Researcher: The target is the NADH:ubiquinone oxidoreductase 30kDa subunit domain-containing protein from the TACK group.

Target sequence: MSIADEIREKLRETLKDDYLDEKSDEYNRFYIRTHPNRIRETVKLLVDEFDGRLISISANDLGFEGFDLVYHFDFSHKEKSLHIAIKVRIPRSNPSIDSVADIAWSANWAERELMDLMGIKFVGHPDPRRLFLPYAWPSEEVA

Starting minibinder: NDFPWPGEYSYEELKLMHLRLLFEMLQDLARFMQEAKDQGDEEAFENFRRMYMKTEAEFIRVLNQ

Structure prediction before any mutation:
């Protein structure tokens, strides 16, 4: 069973009915939709259990339908070309979502960009200087 | 049908997004190190220095992929 299959099986077990949609391509990339209130749990699973690397967070302005936020995770250090994107939709009025910067430290910078560019609030977004707390640091996994 | 989904990012575009994020992190960490040094905060300086080294290693690794 591939790492891709293992991660997706775990996400289905964890998210259950909140595993809303999935799309994949021929380049070993998977796109999974869930509810915004499951984002912290999902990111924690990908980072802590599978050592996923948050590449970026992108946002699409959907007008009255709100924003789609996409959390891009790289797993190429575990399986060639493996990429997993987590997609959530938040309302346009008072757009907000819990921060994941305490889980994936690069999110501090990615979330700040989206706050600046699109006015999306990341609840609990920490001061980058607080990233030196030992348990908030990403592990040194690369040899 | 669109490949992939919203964003339509190629592998190379995702790599560039990642490198840009890492570069911004390196710039901030260098500034934080200088601020910690100016304040005489040796513990903060060493923590930011370790973060900088890890981030730089990741930047170089991604750059060479």
């Amino acid at each position: 069973m591939s790492i891709a299959d293992e991660i997706r099986e775990k996400l289905r077990e964890t998210l259950k009915d909140d595993y809303l949609d999935e799309k994949s391509d021929e380049y070993n990339r998977f796109y999974i939709r869930t509810h915004p209130n499951r984002i912290r749990e999902t990111v924690k699973l990908l980072v802590d259990e599978f050592d996923g690397r948050l590449i970026s967070i992108s946002a699409n302005d959907l007008g009255f339908e709100g924003f789609d936020l996409v959390y891009h995770f790289d797993f190429s250090h575990k399986e060639k070309s493996l990429h997993i994107a987590i997609k959530v939709r938040i309302p346009r009025s008072n757009p907000s979502i819990d921060s994941v910067a305490d889980i994936a430290w690069s999110a501090n910078w990615a979330e700040r960009e989206l706050m600046d560019l699109m006015g999306i609030k990341f609840v609990g977004h920490p001061d980058p200087r607080r990233l030196f707390l030992p348990y908030a640091w990403p592990s040194e996994e690369v040899a | 049908n669109d490949f992939p989904w919203p964003g339509e990012y190629s592998y190379e575009e995702l790599k560039l997004m990642h490198l840009r994020l890492l570069f911004e992190m390196l710039q901030d960490l260098a500034r934080f190190m200088q601020e910690a040094k100016d304040q005489g905060d040796e513990e903060a300086f060493e923590n930011f220095r370790r973060m900088y080294m890890k981030t730089e290693a990741e930047f170089i690794r991604v750059l060479n992929q």

Modeller: All structures here, and all judgments of whether binding rises, falls or holds, are computed rather than measured.

Researcher: Does M17I+L21E+E58S bind more poorly than the starting design, comparably or better?

Modeller: Far more poorly, by prediction, with no reliable pose. Binder L21 originally sits against target S106, W109 and A110, where burying a charge is probably costly. Binder M17, on target S56, and E58, near target R53, also change, so the cause is uncertain.

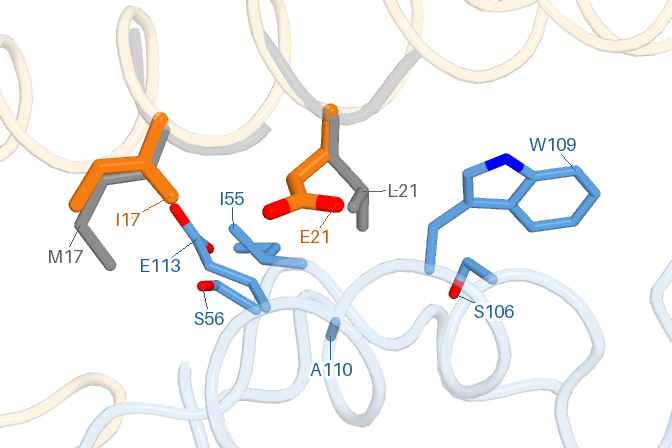
L21E and M17I overlaid on the earlier pose near target S56, W109 and A110, with old side chains gray, new ones orange and target residues blue. These views use one predicted model apiece and draw its polar contacts as dashes; the text follows the consensus of the predictions, so the two can differ.

Researcher: Good or bad for binding: L14P+L21Y+L29I?

Modeller: Bad, in the prediction, and the pose is uncertain. Proline may distort the first helix where binder L14 meets target H72 and H83, and tyrosine may crowd position 21. Binder L29 has no stable contact to lose.

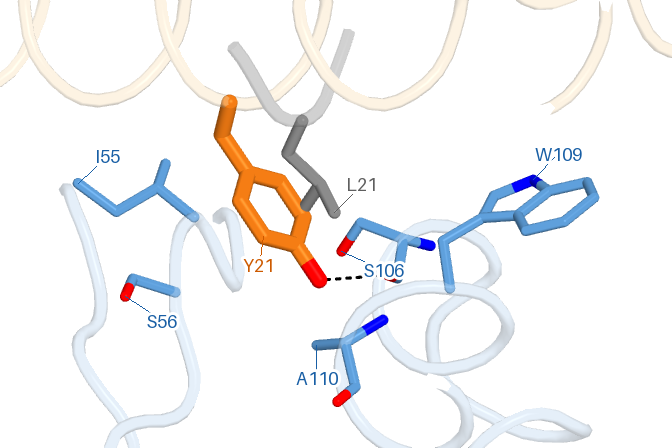
L21Y near target I55, S106, W109 and A110.

Researcher: Does binding survive W5K+L21I intact?

Modeller: No, predicted binding weakens sharply, leaving no dependable pose. Binder W5 rests on target Y31 and A85, a surface that probably suits a ring better than lysine. Isoleucine's different branching may also fit poorly at binder position 21.

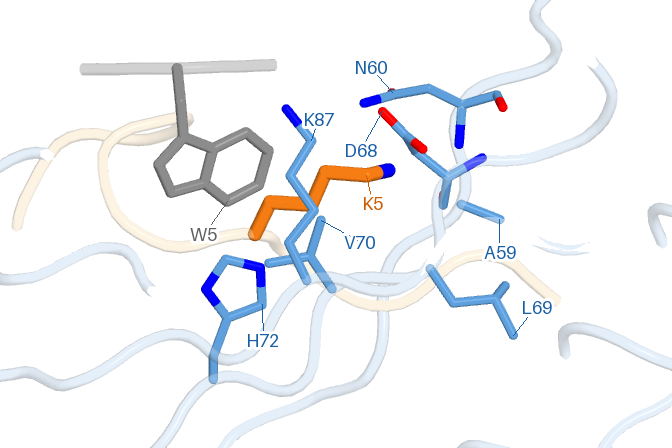
W5K overlaid on the earlier pose near target N60, V70 and K87.

Researcher: Would A44D+N47F+M51H leave binding unaffected?

Modeller: Essentially yes, as modelled, though the pose moves. Binder H51 keeps methionine's contact with target W105 but loses F132, while binder D44 and F47 only graze the target. The starting design remains the current lead.

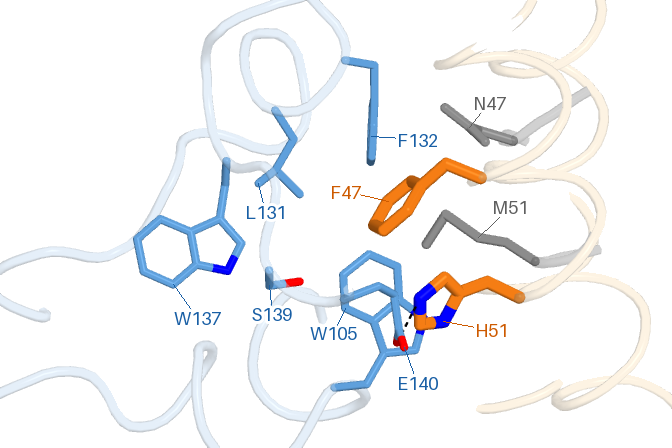
M51H and N47F near target W105, F132 and W137.

Researcher: Is binding preserved with M17F+Q65R?

Modeller: No, it is predicted to fall. Binder R65 gains a salt bridge to target D74 and a hydrogen bond to S76, but the binder shifts and its position 17 leaves target S56. The rigid ring may fit worse than methionine.

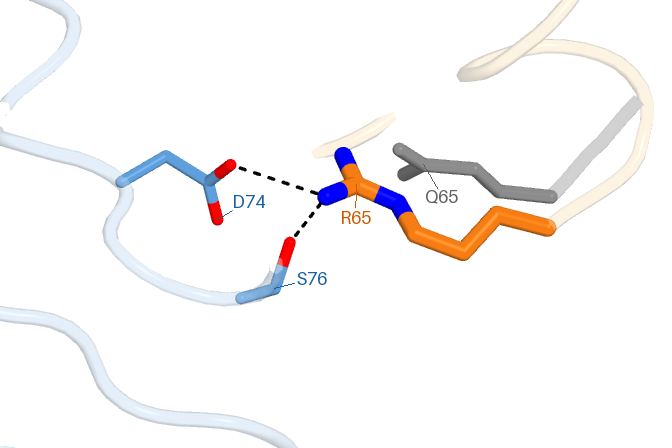
Q65R near target D74 and S76.

Researcher: Y9P+F48W: good idea or bad idea?

Modeller: Good idea; predicted affinity rises, and this candidate becomes the current lead. The larger ring at binder position 48 adds target W105 to R129 and F132. Binder P9 loses target S58 but keeps H72 and the backbone hydrogen bond to R29. As the pose adjusts, binder W5 reaches target K87 and binder E8 reaches target Y31. Either mutation could be responsible.

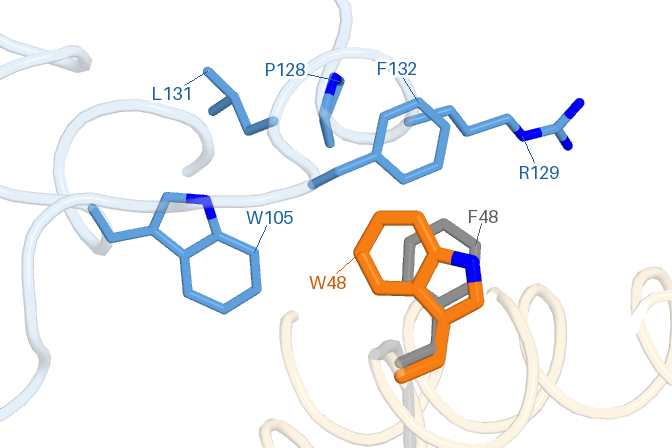
F48W near target W105, R129 and F132.

Researcher: Does E43A+E46Q+N47Y bind more poorly than the current lead, comparably or better?

Modeller: Comparably, by prediction, so it is not kept. Binder Y47 lies against target F132, which asparagine only brushes, without evident benefit. Binder positions 43 and 46 make no lasting contact either way.

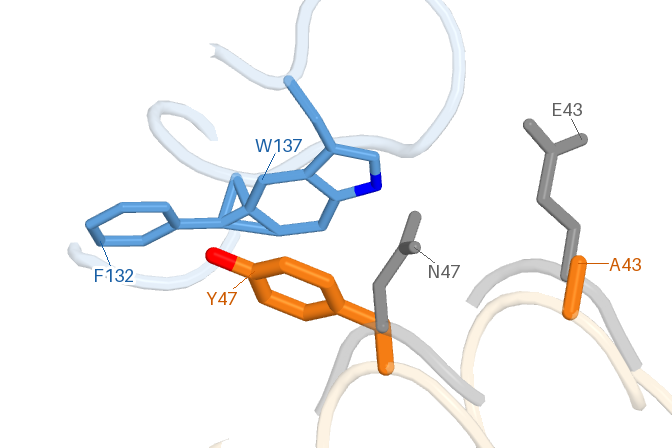
N47Y and E43A with target F132 and W137.

Researcher: Good or bad for binding: F3L+L14Q+L22E?

Modeller: Bad, as computed. Binder Q14 hydrogen-bonds to target H83 but gives up leucine's packing with I55 and H72, perhaps a poor trade. Binder L3 and E22 hold no contact, and the salt bridge from binder D28 to target R112 disappears.

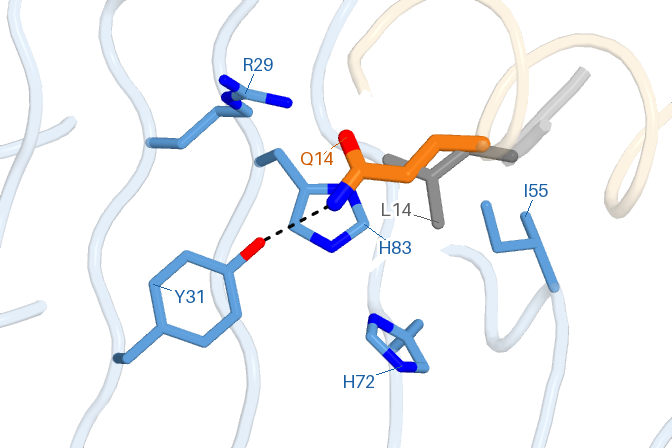
L14Q near target I55, H72 and H83.

Researcher: Does binding survive H18R+R20K+F32L intact?

Modeller: No, it is expected to weaken. Binder R18 still meets target I55, and binder K20 still pairs with target E113. Binder L32, however, loses phenylalanine's hold on target P128 and R129, suggesting that this loop favors the larger ring.

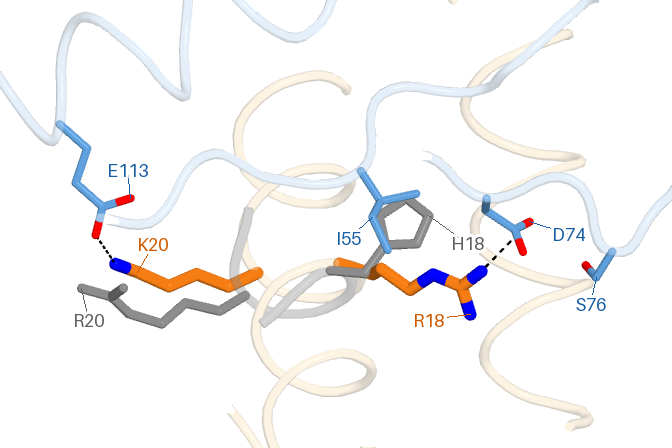
H18R and R20K near target I55 and E113.

Researcher: Would M17T+A57T leave binding unaffected?

Modeller: No, predicted binding drops. Binder T17 hardly reaches target S56, while binder position 57 has no stable contact before or after. Losing methionine's reach is the likelier cause.

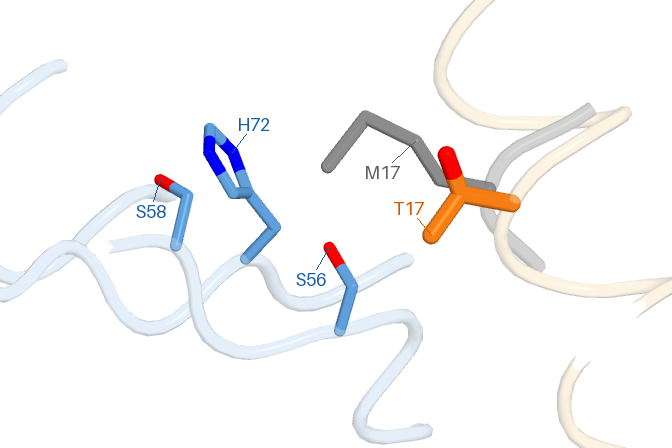
M17T near target S56, S58 and H72.

Researcher: Is binding preserved with P4S+E35Q?

Modeller: Yes, essentially, in the prediction; the current lead stays. The pose moves and binder position 35 loses its salt bridge to target R129, so that pairing looks dispensable. Binder S4, like the proline, holds no contact.

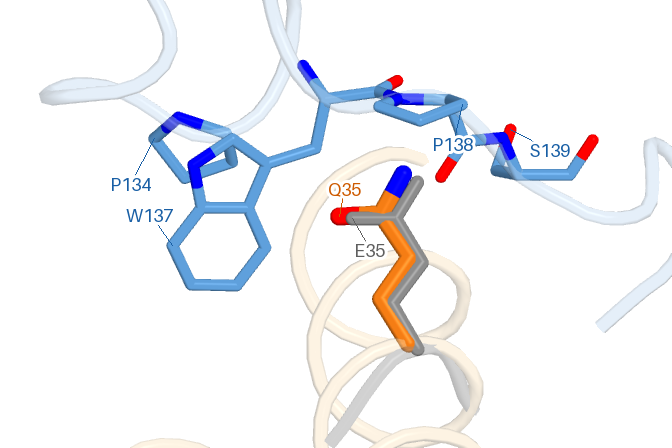
E35Q near target P134 and W137, with the old binder overlaid on the new pose.

Researcher: P4D+E24K: good idea or bad idea?

Modeller: Neither, really; modelled binding holds steady, and the candidate is set aside. Binder D4 gains a backbone hydrogen bond to target K87, and E24K removes a negative charge beside target E113. Binder W48 meanwhile slides from target F132 to L133. The contacts do not show why no gain follows.

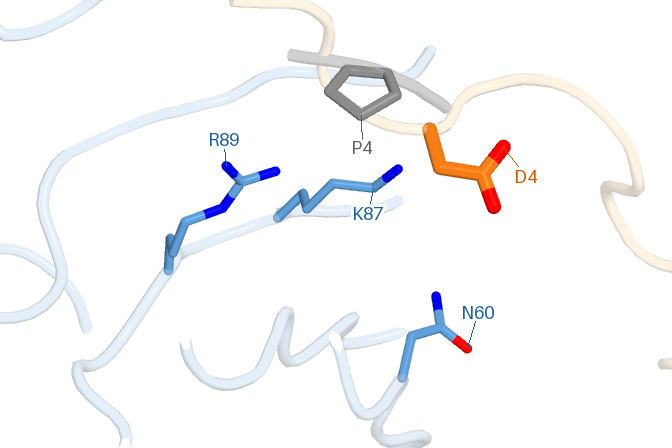
P4D near target N60, K87 and R89.

Researcher: Does L21Y+R61K bind more poorly than the current lead, comparably or better?

Modeller: Far more poorly, by prediction, without a trustworthy pose. Tyrosine may again be too bulky where binder L21 meets target W109 and A110. Replacing binder R61, which pairs with target D74, could also contribute.

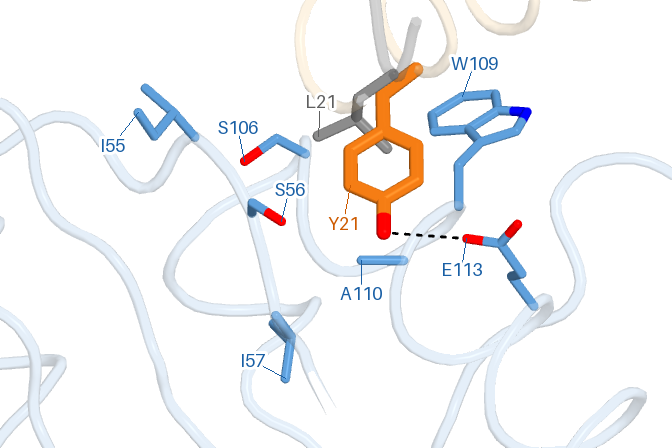
L21Y near target I55, W109, A110 and E113.

Researcher: Good or bad for binding: F3L+M17R+E35D?

Modeller: Bad, as modelled. Binder R17 still lies on target S56, though its charge may be unwelcome there. The shorter binder D35 loses target R129, and binder position 3 trades a faint contact with target K23 for one with D25.

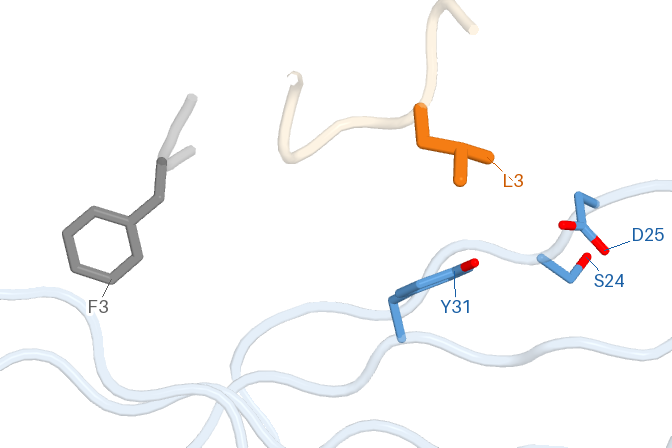
F3L near target S24, D25 and Y31, with the old binder overlaid on the new pose.

Researcher: Does binding survive W48Q+E58V intact?

Modeller: Yes, predicted binding is about the same, and the current lead stands. Binder position 48 gives up packing with target W105, R129 and F132, and binder position 58 loses a salt bridge to target R53. The contacts leave this tolerance unexplained, but it cautions against crediting tryptophan for the earlier gain.

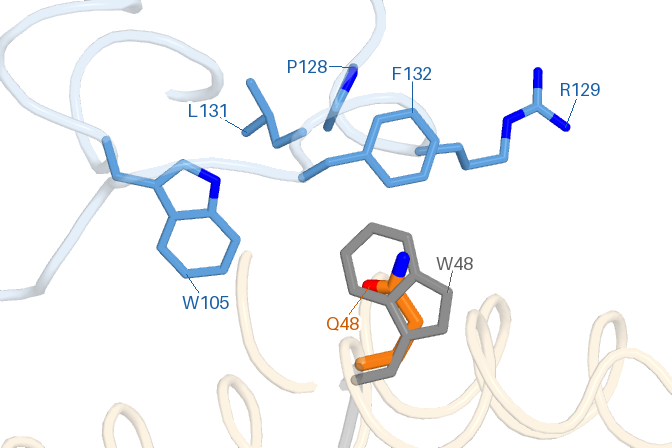
W48Q near target W105, R129 and F132.

Researcher: Would Y11P+E24S+N47Y leave binding unaffected?

Modeller: No, predicted binding rises, making this candidate the current lead. Binder P11 settles against target R29 and binder Y47 against target F132, both previously faint contacts. E24S removes likely repulsion from target E113. Earlier candidates with N47Y or without binder E24 show no gain, so the proline or the combination may matter.

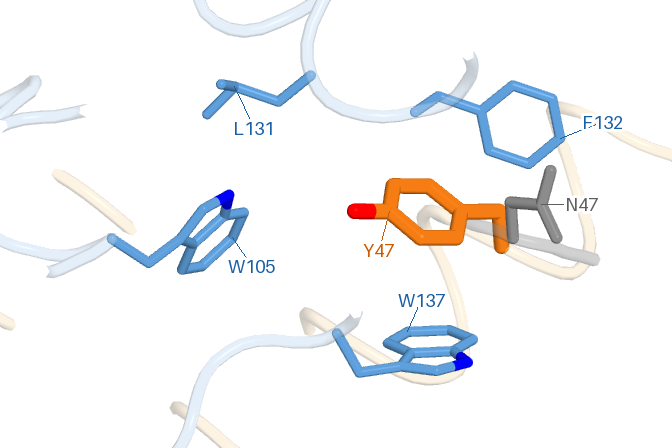
N47Y near target W105, F132 and W137.

Researcher: Is binding preserved with E8Y+M51K?

Modeller: Preserved and greatly improved, by prediction, so both mutations are kept. Binder Y8 gives up glutamate's salt bridge to target K87, retains Y31, adds packing with H72 and A85, and hydrogen-bonds to H72 and H83. A ring with a hydroxyl plausibly suits these aromatic, partly polar strands. Binder F3 and P4 also engage target K23, while binder K51 keeps target W105 but loses W137. Neither mutation is assessed alone.

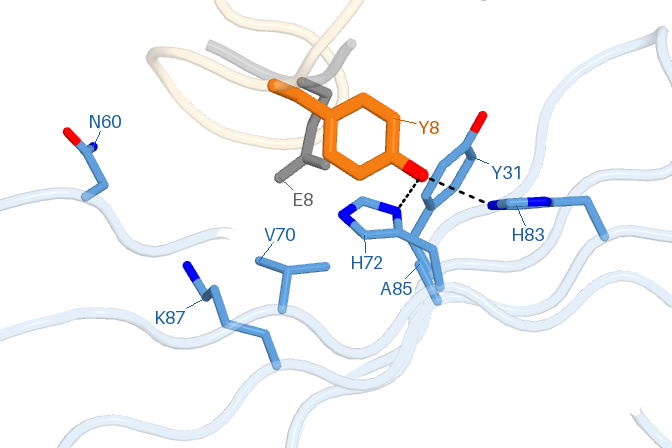
E8Y near target Y31, H72, H83 and A85.

Researcher: Which design is best overall?

Modeller: The one carrying E8Y+Y9P+Y11P+E24S+N47Y+F48W+M51K, predicted to bind far better than the start, with a confidently modelled interface.

Final sequence: NDFPWPGYPSPEELKLMHLRLLFSMLQDLARFMQEAKDQGDEEAFEYWRRKYMKTEAEFIRVLNQ

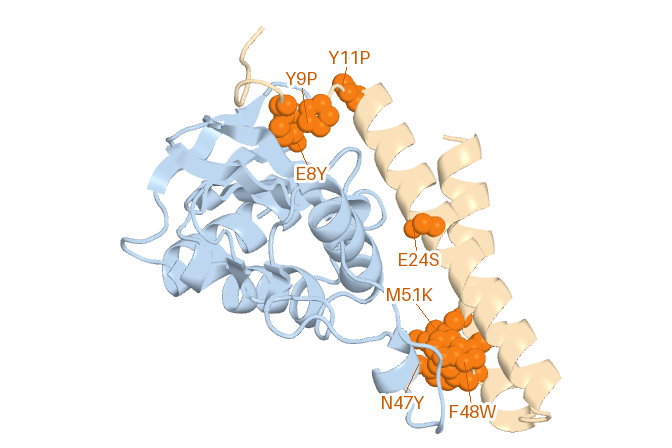
The final complex, with the target pale blue, the binder pale orange and side chains that differ from the start as orange spheres.

Researcher: What does this target want from a binder?

Modeller: The predictions favor aromatic side chains at binder positions 5 and 8, covering the target strands around Y31, H72 and A85. Along the first helix they favor keeping hydrophobic L14, M17, F32 and especially L21, which meets target I55, W109 and A110. The best design also pairs binder R20 with target E113 and binder D28 with target R112, and has prolines at 9 and 11 and a neutral residue at 24.

Avoid replacing binder L14, M17 or L21: every candidate that does so has weaker predicted binding, though always alongside other mutations. Binder positions 4, 47, 48 and 51 look more forgiving. Preserving close nonpolar fit appears to matter more than adding a salt bridge at the edge.